# Reading a nanobody's interface with a Clostridium DUF5643 protein

Let's begin with a lysine. It sat on a strand of our target, a DUF5643 domain-containing protein from Clostridium, and our starting nanobody met it in several ways at once: with acidic side chains, a hydrogen bond to its backbone, and a leucine resting against it. Every structure you will hear about, and every gain, loss or tie, was computed rather than measured.

Here is the target sequence: MLKIDTKEIKLNNSFTLENGEKIILEKYTSNALGQNIFCRVENYNKNESYDIALRGTDDLGNKVGFFMKRSSKDSMVLRYSNIDRNLDENAKELILTPYAVKFPEQGGKLSNDFEQVGEEFKISLE

And here is the starting nanobody: QVQLQESGGGLVQPGGSLRLSCAASGTTLGRVENGWYRQAPGKERELVASITSGGITEYAESVEGRFTISRDNVKNTLYLQMNSLKPEDTAMYYCRDLYTSSWGQGTQVTVSS

Numbering runs sequentially along each chain, without an antibody scheme, which makes our lysine the target's Lys69. A script chose the changes, always in the binder. Each design was built on, and compared with, the best one so far, which I'll call the template.

## Glu58 to Ile and Ser101 to Met

The thing to know about Glu58 to Ile with Ser101 to Met is that the pair was predicted to weaken the interaction. Glu58, in CDR2, had formed salt bridges with the target's Lys69 and Arg70, while Ser101, in CDR3, lay against the target's Phe67. The design could not be placed reliably. Isoleucine cannot pair with a charge, a plausible cost, though methionine's bulk may also have mattered.

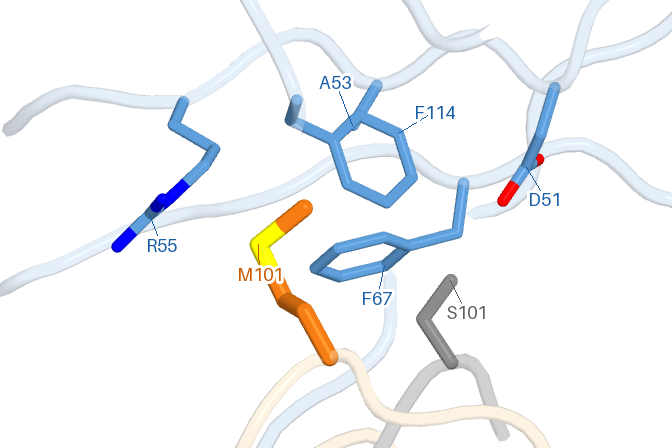
Ser101 to Met near the target's Phe67 and Phe114, with the old side chain gray, the new one orange and target residues blue. Dashes in these pictures mark polar contacts in a single prediction; the text counts only contacts that most of the models share.

## Arg96 to Tyr, Tyr99 to Leu and Ser102 to Pro

With Arg96 to Tyr, Tyr99 to Leu and Ser102 to Pro, all in CDR3, the modelled association deteriorated. Arg96 had paired with the target's Asp51 and hydrogen-bonded to its Met68 backbone. Tyr99 had rested on the target's Ile83, and Ser102 had no steady partner. No trustworthy arrangement emerged, so lost charge, altered packing and a stiffened backbone all remained suspects.

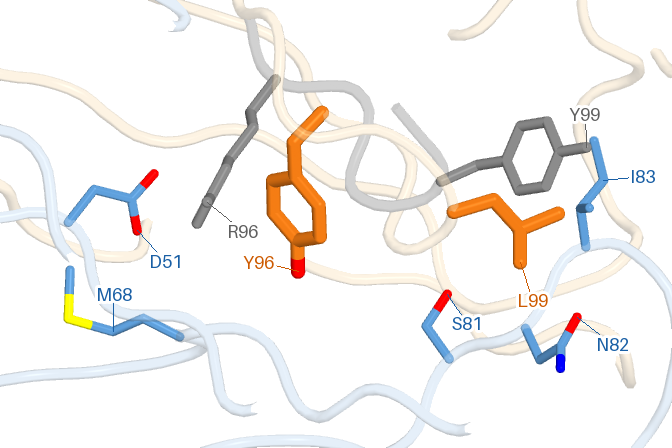
Arg96 to Tyr and Tyr99 to Leu, with the target's Asp51, Met68 and Ile83.

## Glu33 to Gln

Next came Glu33 to Gln alone, which hurt predicted binding. This CDR1 glutamate had made salt bridges with the target's Lys69 and Arg79; afterward, the binder's position was uncertain. Glutamine keeps nearly the same shape but drops the charge, so I infer that the charge mattered here.

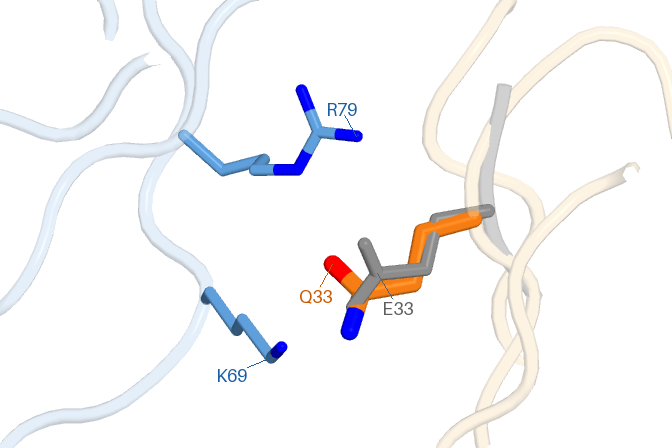
Glu33 to Gln, laid onto the earlier design's pose, beside the target's Lys69 and Arg79.

## Val32 to Ala, Leu98 to Arg and Tyr99 to Leu

Val32 to Ala, Leu98 to Arg and Tyr99 to Leu likely made a looser binder, by the computation. Val32 had touched the target's Ser81 and Asn82, Leu98 its Phe67 and Arg79, and Tyr99 its Ile83. Again the geometry was unresolved. Putting arginine beside a target arginine may have caused repulsion, but the smaller side chains could also have cost packing. Our starting sequence remained the template.

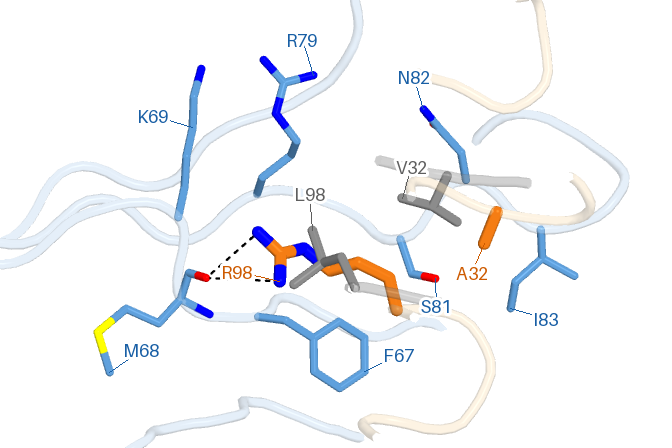
Leu98 to Arg and Val32 to Ala, near the target's Phe67, Arg79, Ser81 and Asn82.

## Ser53 to His and Leu98 to Phe

For Ser53 to His with Leu98 to Phe, the computed call was improved binding. Position 53, in CDR2, had no steady contact before or after. Phe98 kept leucine's contact with the target's Phe67 but gave up its Arg79. Elsewhere, the binder's Ser101 gained the target's Phe114, while a few contacts dropped away. Ring against ring is an attractive explanation, although neither change was tested alone. Both entered the template.

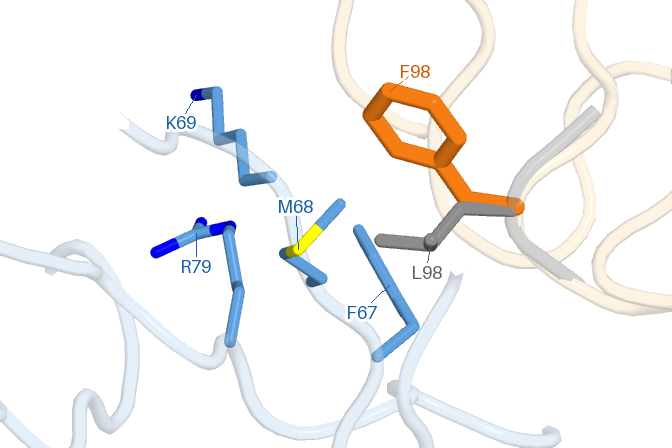
Leu98 to Phe beside the target's Phe67 and Arg79.

## Glu33 to Tyr and Arg96 to His

Set Glu33 to Tyr and Arg96 to His against that template, and the predicted advantage went heavily to the template. No dependable complex was obtained. Tyrosine is neutral and histidine mostly so, which probably sacrificed the salt bridges to the target's Lys69, Arg79 and Asp51 together.

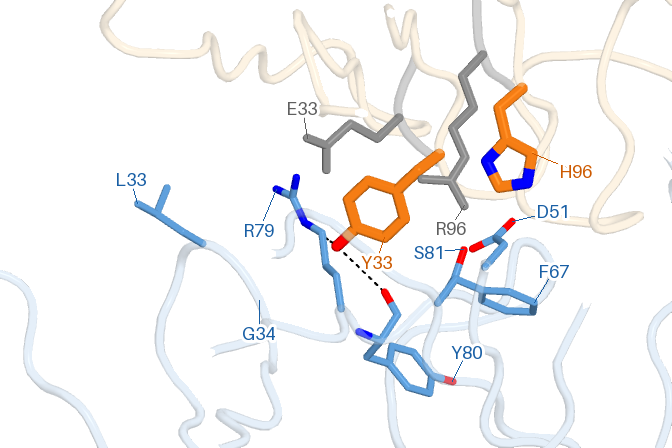
Glu33 to Tyr and Arg96 to His, with the target's Arg79 and Asp51.

## Gly30 to Ser

The thing to know about Gly30 to Ser is that it greatly strengthened the predicted interaction. Neither residue touched the target steadily. But next door in CDR1, Arg31 now packed against the target's Ile83 and Asp84 and made a backbone-to-backbone hydrogen bond with that aspartate, while the binder's Val32 left the target's Ser81. Serine is less flexible than glycine and may have settled the loop into a useful shape. It was carried forward.

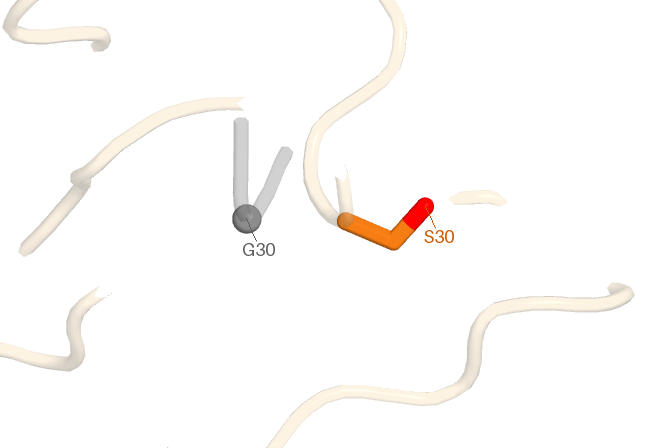
Gly30 to Ser, with no target residue close enough to be drawn.

## Ile56 to Val and Arg96 to His

With Ile56 to Val and Arg96 to His, the association deteriorated sharply in the model. Ile56, in CDR2, had only grazed the target's Leu33, and valine made no steady contact. His96 just brushed the target's Asp51, with the salt bridge and the bond to its Met68 backbone gone. New framework contacts with the target's Leu110 and Asn112 did not compensate. Losing arginine's reach and charge was the likelier cause.

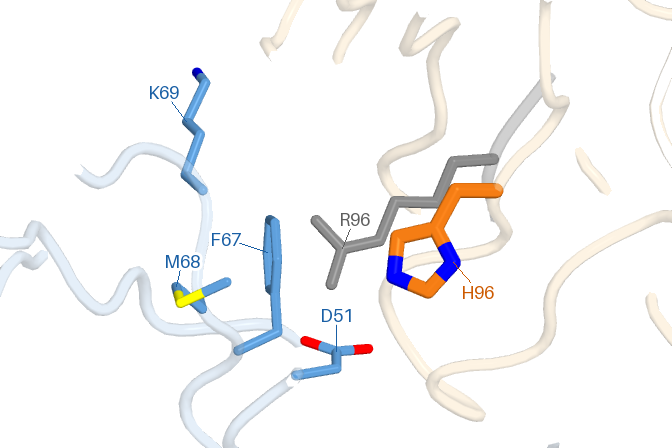
Arg96 to His near the target's Asp51 and Met68.

## Glu58 to Asp and Tyr99 to Phe

We then came to Glu58 to Asp with Tyr99 to Phe, which hurt computed binding. Asp58 still paired with the target's Lys69 and Arg70, and Phe99 still lay against its Asn82 and Ile83. One side chain was shorter and the other lacked a hydroxyl, but the contacts did not explain the loss.

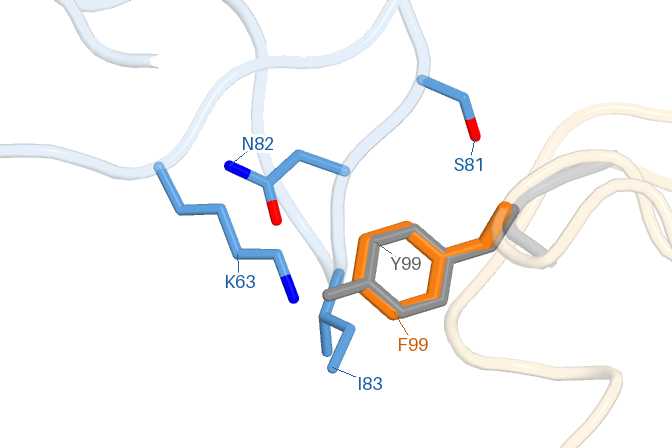
Tyr99 to Phe, with the target's Lys63, Asn82 and Ile83.

## Arg31 to Trp

Arg31 to Trp was expected to make a far looser binder. Arginine had packed on the target's Ile83 and Asp84, holding the aspartate by both a salt bridge and a backbone hydrogen bond. Tryptophan made only glancing contact with that aspartate. This acidic spot on a target loop apparently suited a flexible, positive side chain much better than a bulky, neutral ring.

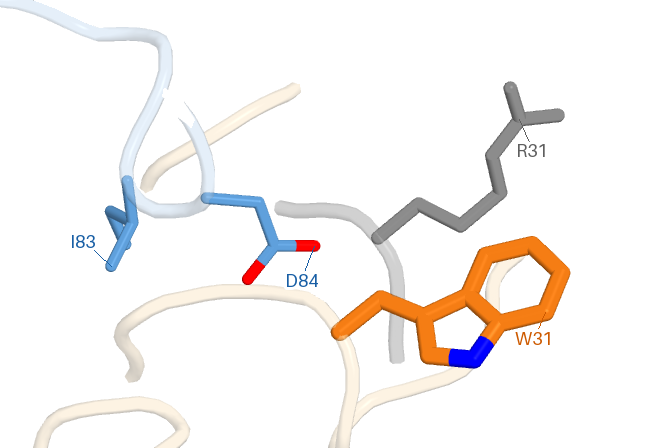
Arg31 to Trp beside the target's Ile83 and Asp84.

## Tyr99 to Ser and Ser102 to His

For Tyr99 to Ser with Ser102 to His, the prediction was weakened binding. His102 packed on and hydrogen-bonded to the target's Asn112, which serine had scarcely reached. However, Ser99 only skimmed the target's Ser81 and Ile83, where tyrosine had covered Asn82 and Ile83. The binder's His53 also lost contact with the target's Asp84. The lost packing plausibly outweighed the new bond.

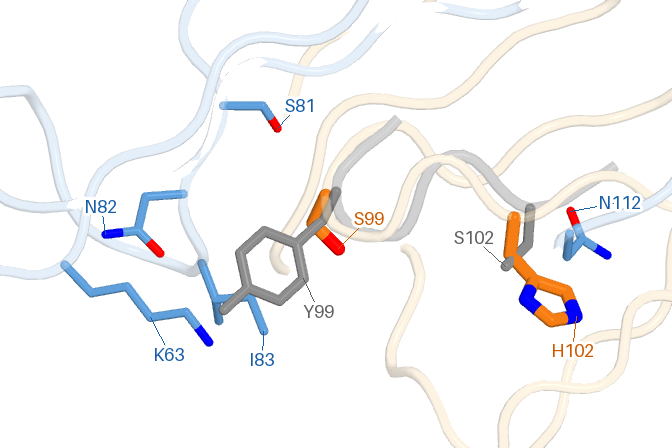
Tyr99 to Ser and Ser102 to His, with the target's Asn82, Ile83 and Asn112.

## Ser102 to Asn

Ser102 to Asn against the template was roughly a tie in predicted binding. Both small polar side chains made only faint contact with the target's Asn112, so little changed, and the template kept its serine.

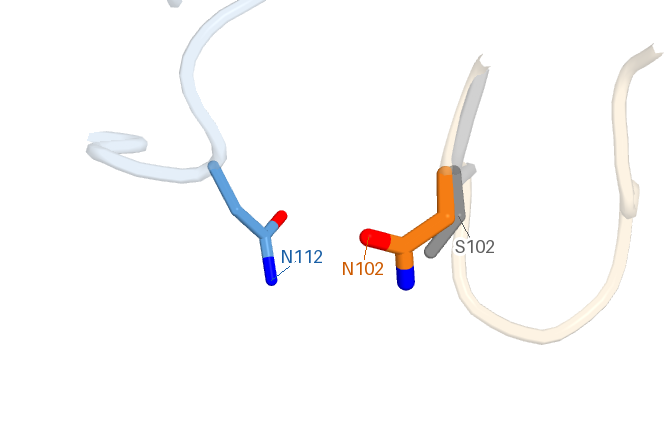
Ser102 to Asn near the target's Asn112.

## Val32 to Ile

The thing to know about Val32 to Ile is that it left the modelled interaction about where it was. Both branched, nonpolar side chains rested on the target's Ile83. The extra carbon seemed to fit without adding anything, and valine stayed.

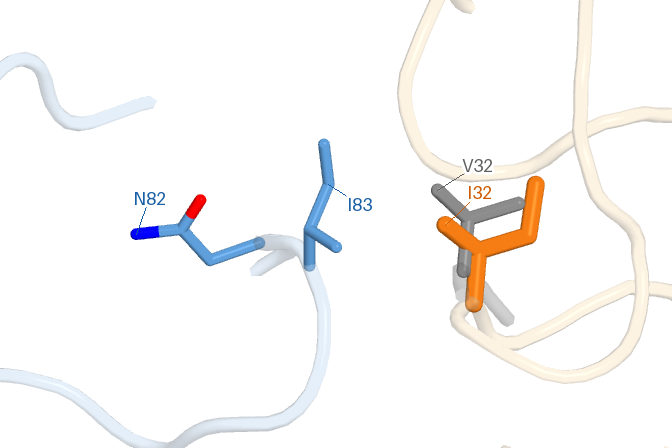
Val32 to Ile beside the target's Asn82 and Ile83.

## Thr28 to Pro, Ser101 to Ala and Ser102 to Asn

With Thr28 to Pro, Ser101 to Ala and Ser102 to Asn, the predicted association improved. Position 28 had no steady target contact either way, Ala101 kept serine's contact with the target's Phe114, and Asn102 now packed on its Asn112. The framework traded hydrogen bonds to the target's Tyr44 and Gly108 for others to its Ser49 and Asn112.

Proline may have steadied CDR1, and alanine may have suited the aromatic neighbor. Asn102 alone had been neutral, so the gain presumably needed at least one of its companions. All three joined the template.

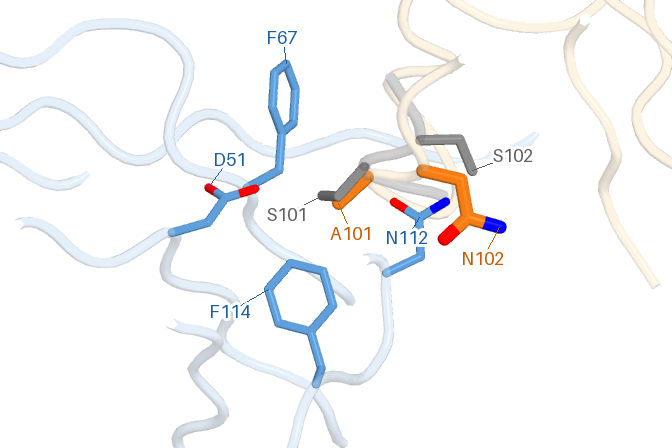
Ser101 to Ala and Ser102 to Asn, with the target's Phe114 and Asn112.

## Ser50 to Thr and Arg96 to Leu

Ser50 to Thr was evaluated with Arg96 to Leu, and the pair hurt predicted binding badly. Ser50, in CDR2, had hydrogen-bonded to the target's Lys69; the new design had no credible placement. Threonine retains a hydroxyl, whereas leucine offers nothing to replace arginine's bonds with the target's Asp51 and Met68. I suspect the leucine, though the pairing prevented proof.

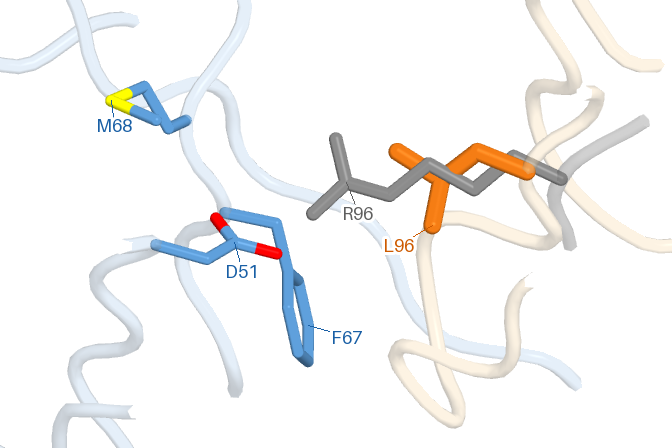
Arg96 to Leu near the target's Asp51, Phe67 and Met68.

## Phe98 to Gln, Tyr99 to Val and Ala101 to Val

Phe98 to Gln, Tyr99 to Val and Ala101 to Val made a much looser binder in the calculation. Gln98 preserved the contact with the target's Phe67 and a backbone hydrogen bond to its Ser81. Val99 kept the target's Asn82 but lost its Ile83 and tyrosine's hydrogen bond to its Lys63. Val101 touched the target's Phe67 as well as Phe114. Removing both rings may have cost more than that added contact returned.

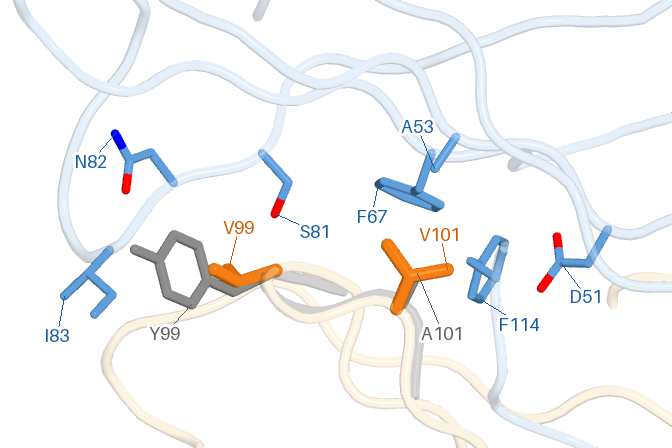
Ala101 to Val and Tyr99 to Val, with the target's Phe67, Asn82, Ile83 and Phe114.

## What this target wants

The best design carried Thr28 to Pro, Gly30 to Ser, Ser53 to His, Leu98 to Phe, Ser101 to Ala and Ser102 to Asn. It was predicted to bind far better than the start, with a confidently modelled interface.

Here is its sequence: QVQLQESGGGLVQPGGSLRLSCAASGTPLSRVENGWYRQAPGKERELVASITHGGITEYAESVEGRFTISRDNVKNTLYLQMNSLKPEDTAMYYCRDFYTANWGQGTQVTVSS

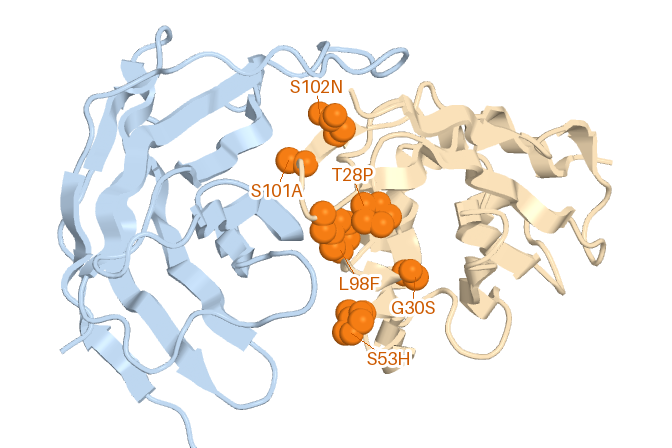
The whole final complex, with the target pale blue, the binder pale orange and side chains that differ from the start as orange spheres.

So what did the predictions favor? First, matched charges: binder glutamates at 33 and 58 facing the target's Lys69, Arg79 and Arg70, and binder arginines at 31 and 96 facing its Asp84 and Asp51. Single changes supported Glu33 and Arg31; the evidence for Glu58 and Arg96 came from combinations.

Second, they favored rings in CDR3, with Phe98 on the target's Phe67 and Tyr99 across its Asn82 and Ile83, alongside a small residue at 101. Serine was strongly preferred to glycine at 30, apparently through loop shape, while 32 accepted valine or isoleucine. The binder's framework residues Tyr37, Arg45, Leu47, Tyr94 and Trp103 completed the interface but were never varied.

For this target, the predictions argue against neutralizing those charged positions or giving up the CDR3 rings, even when a new contact appears elsewhere.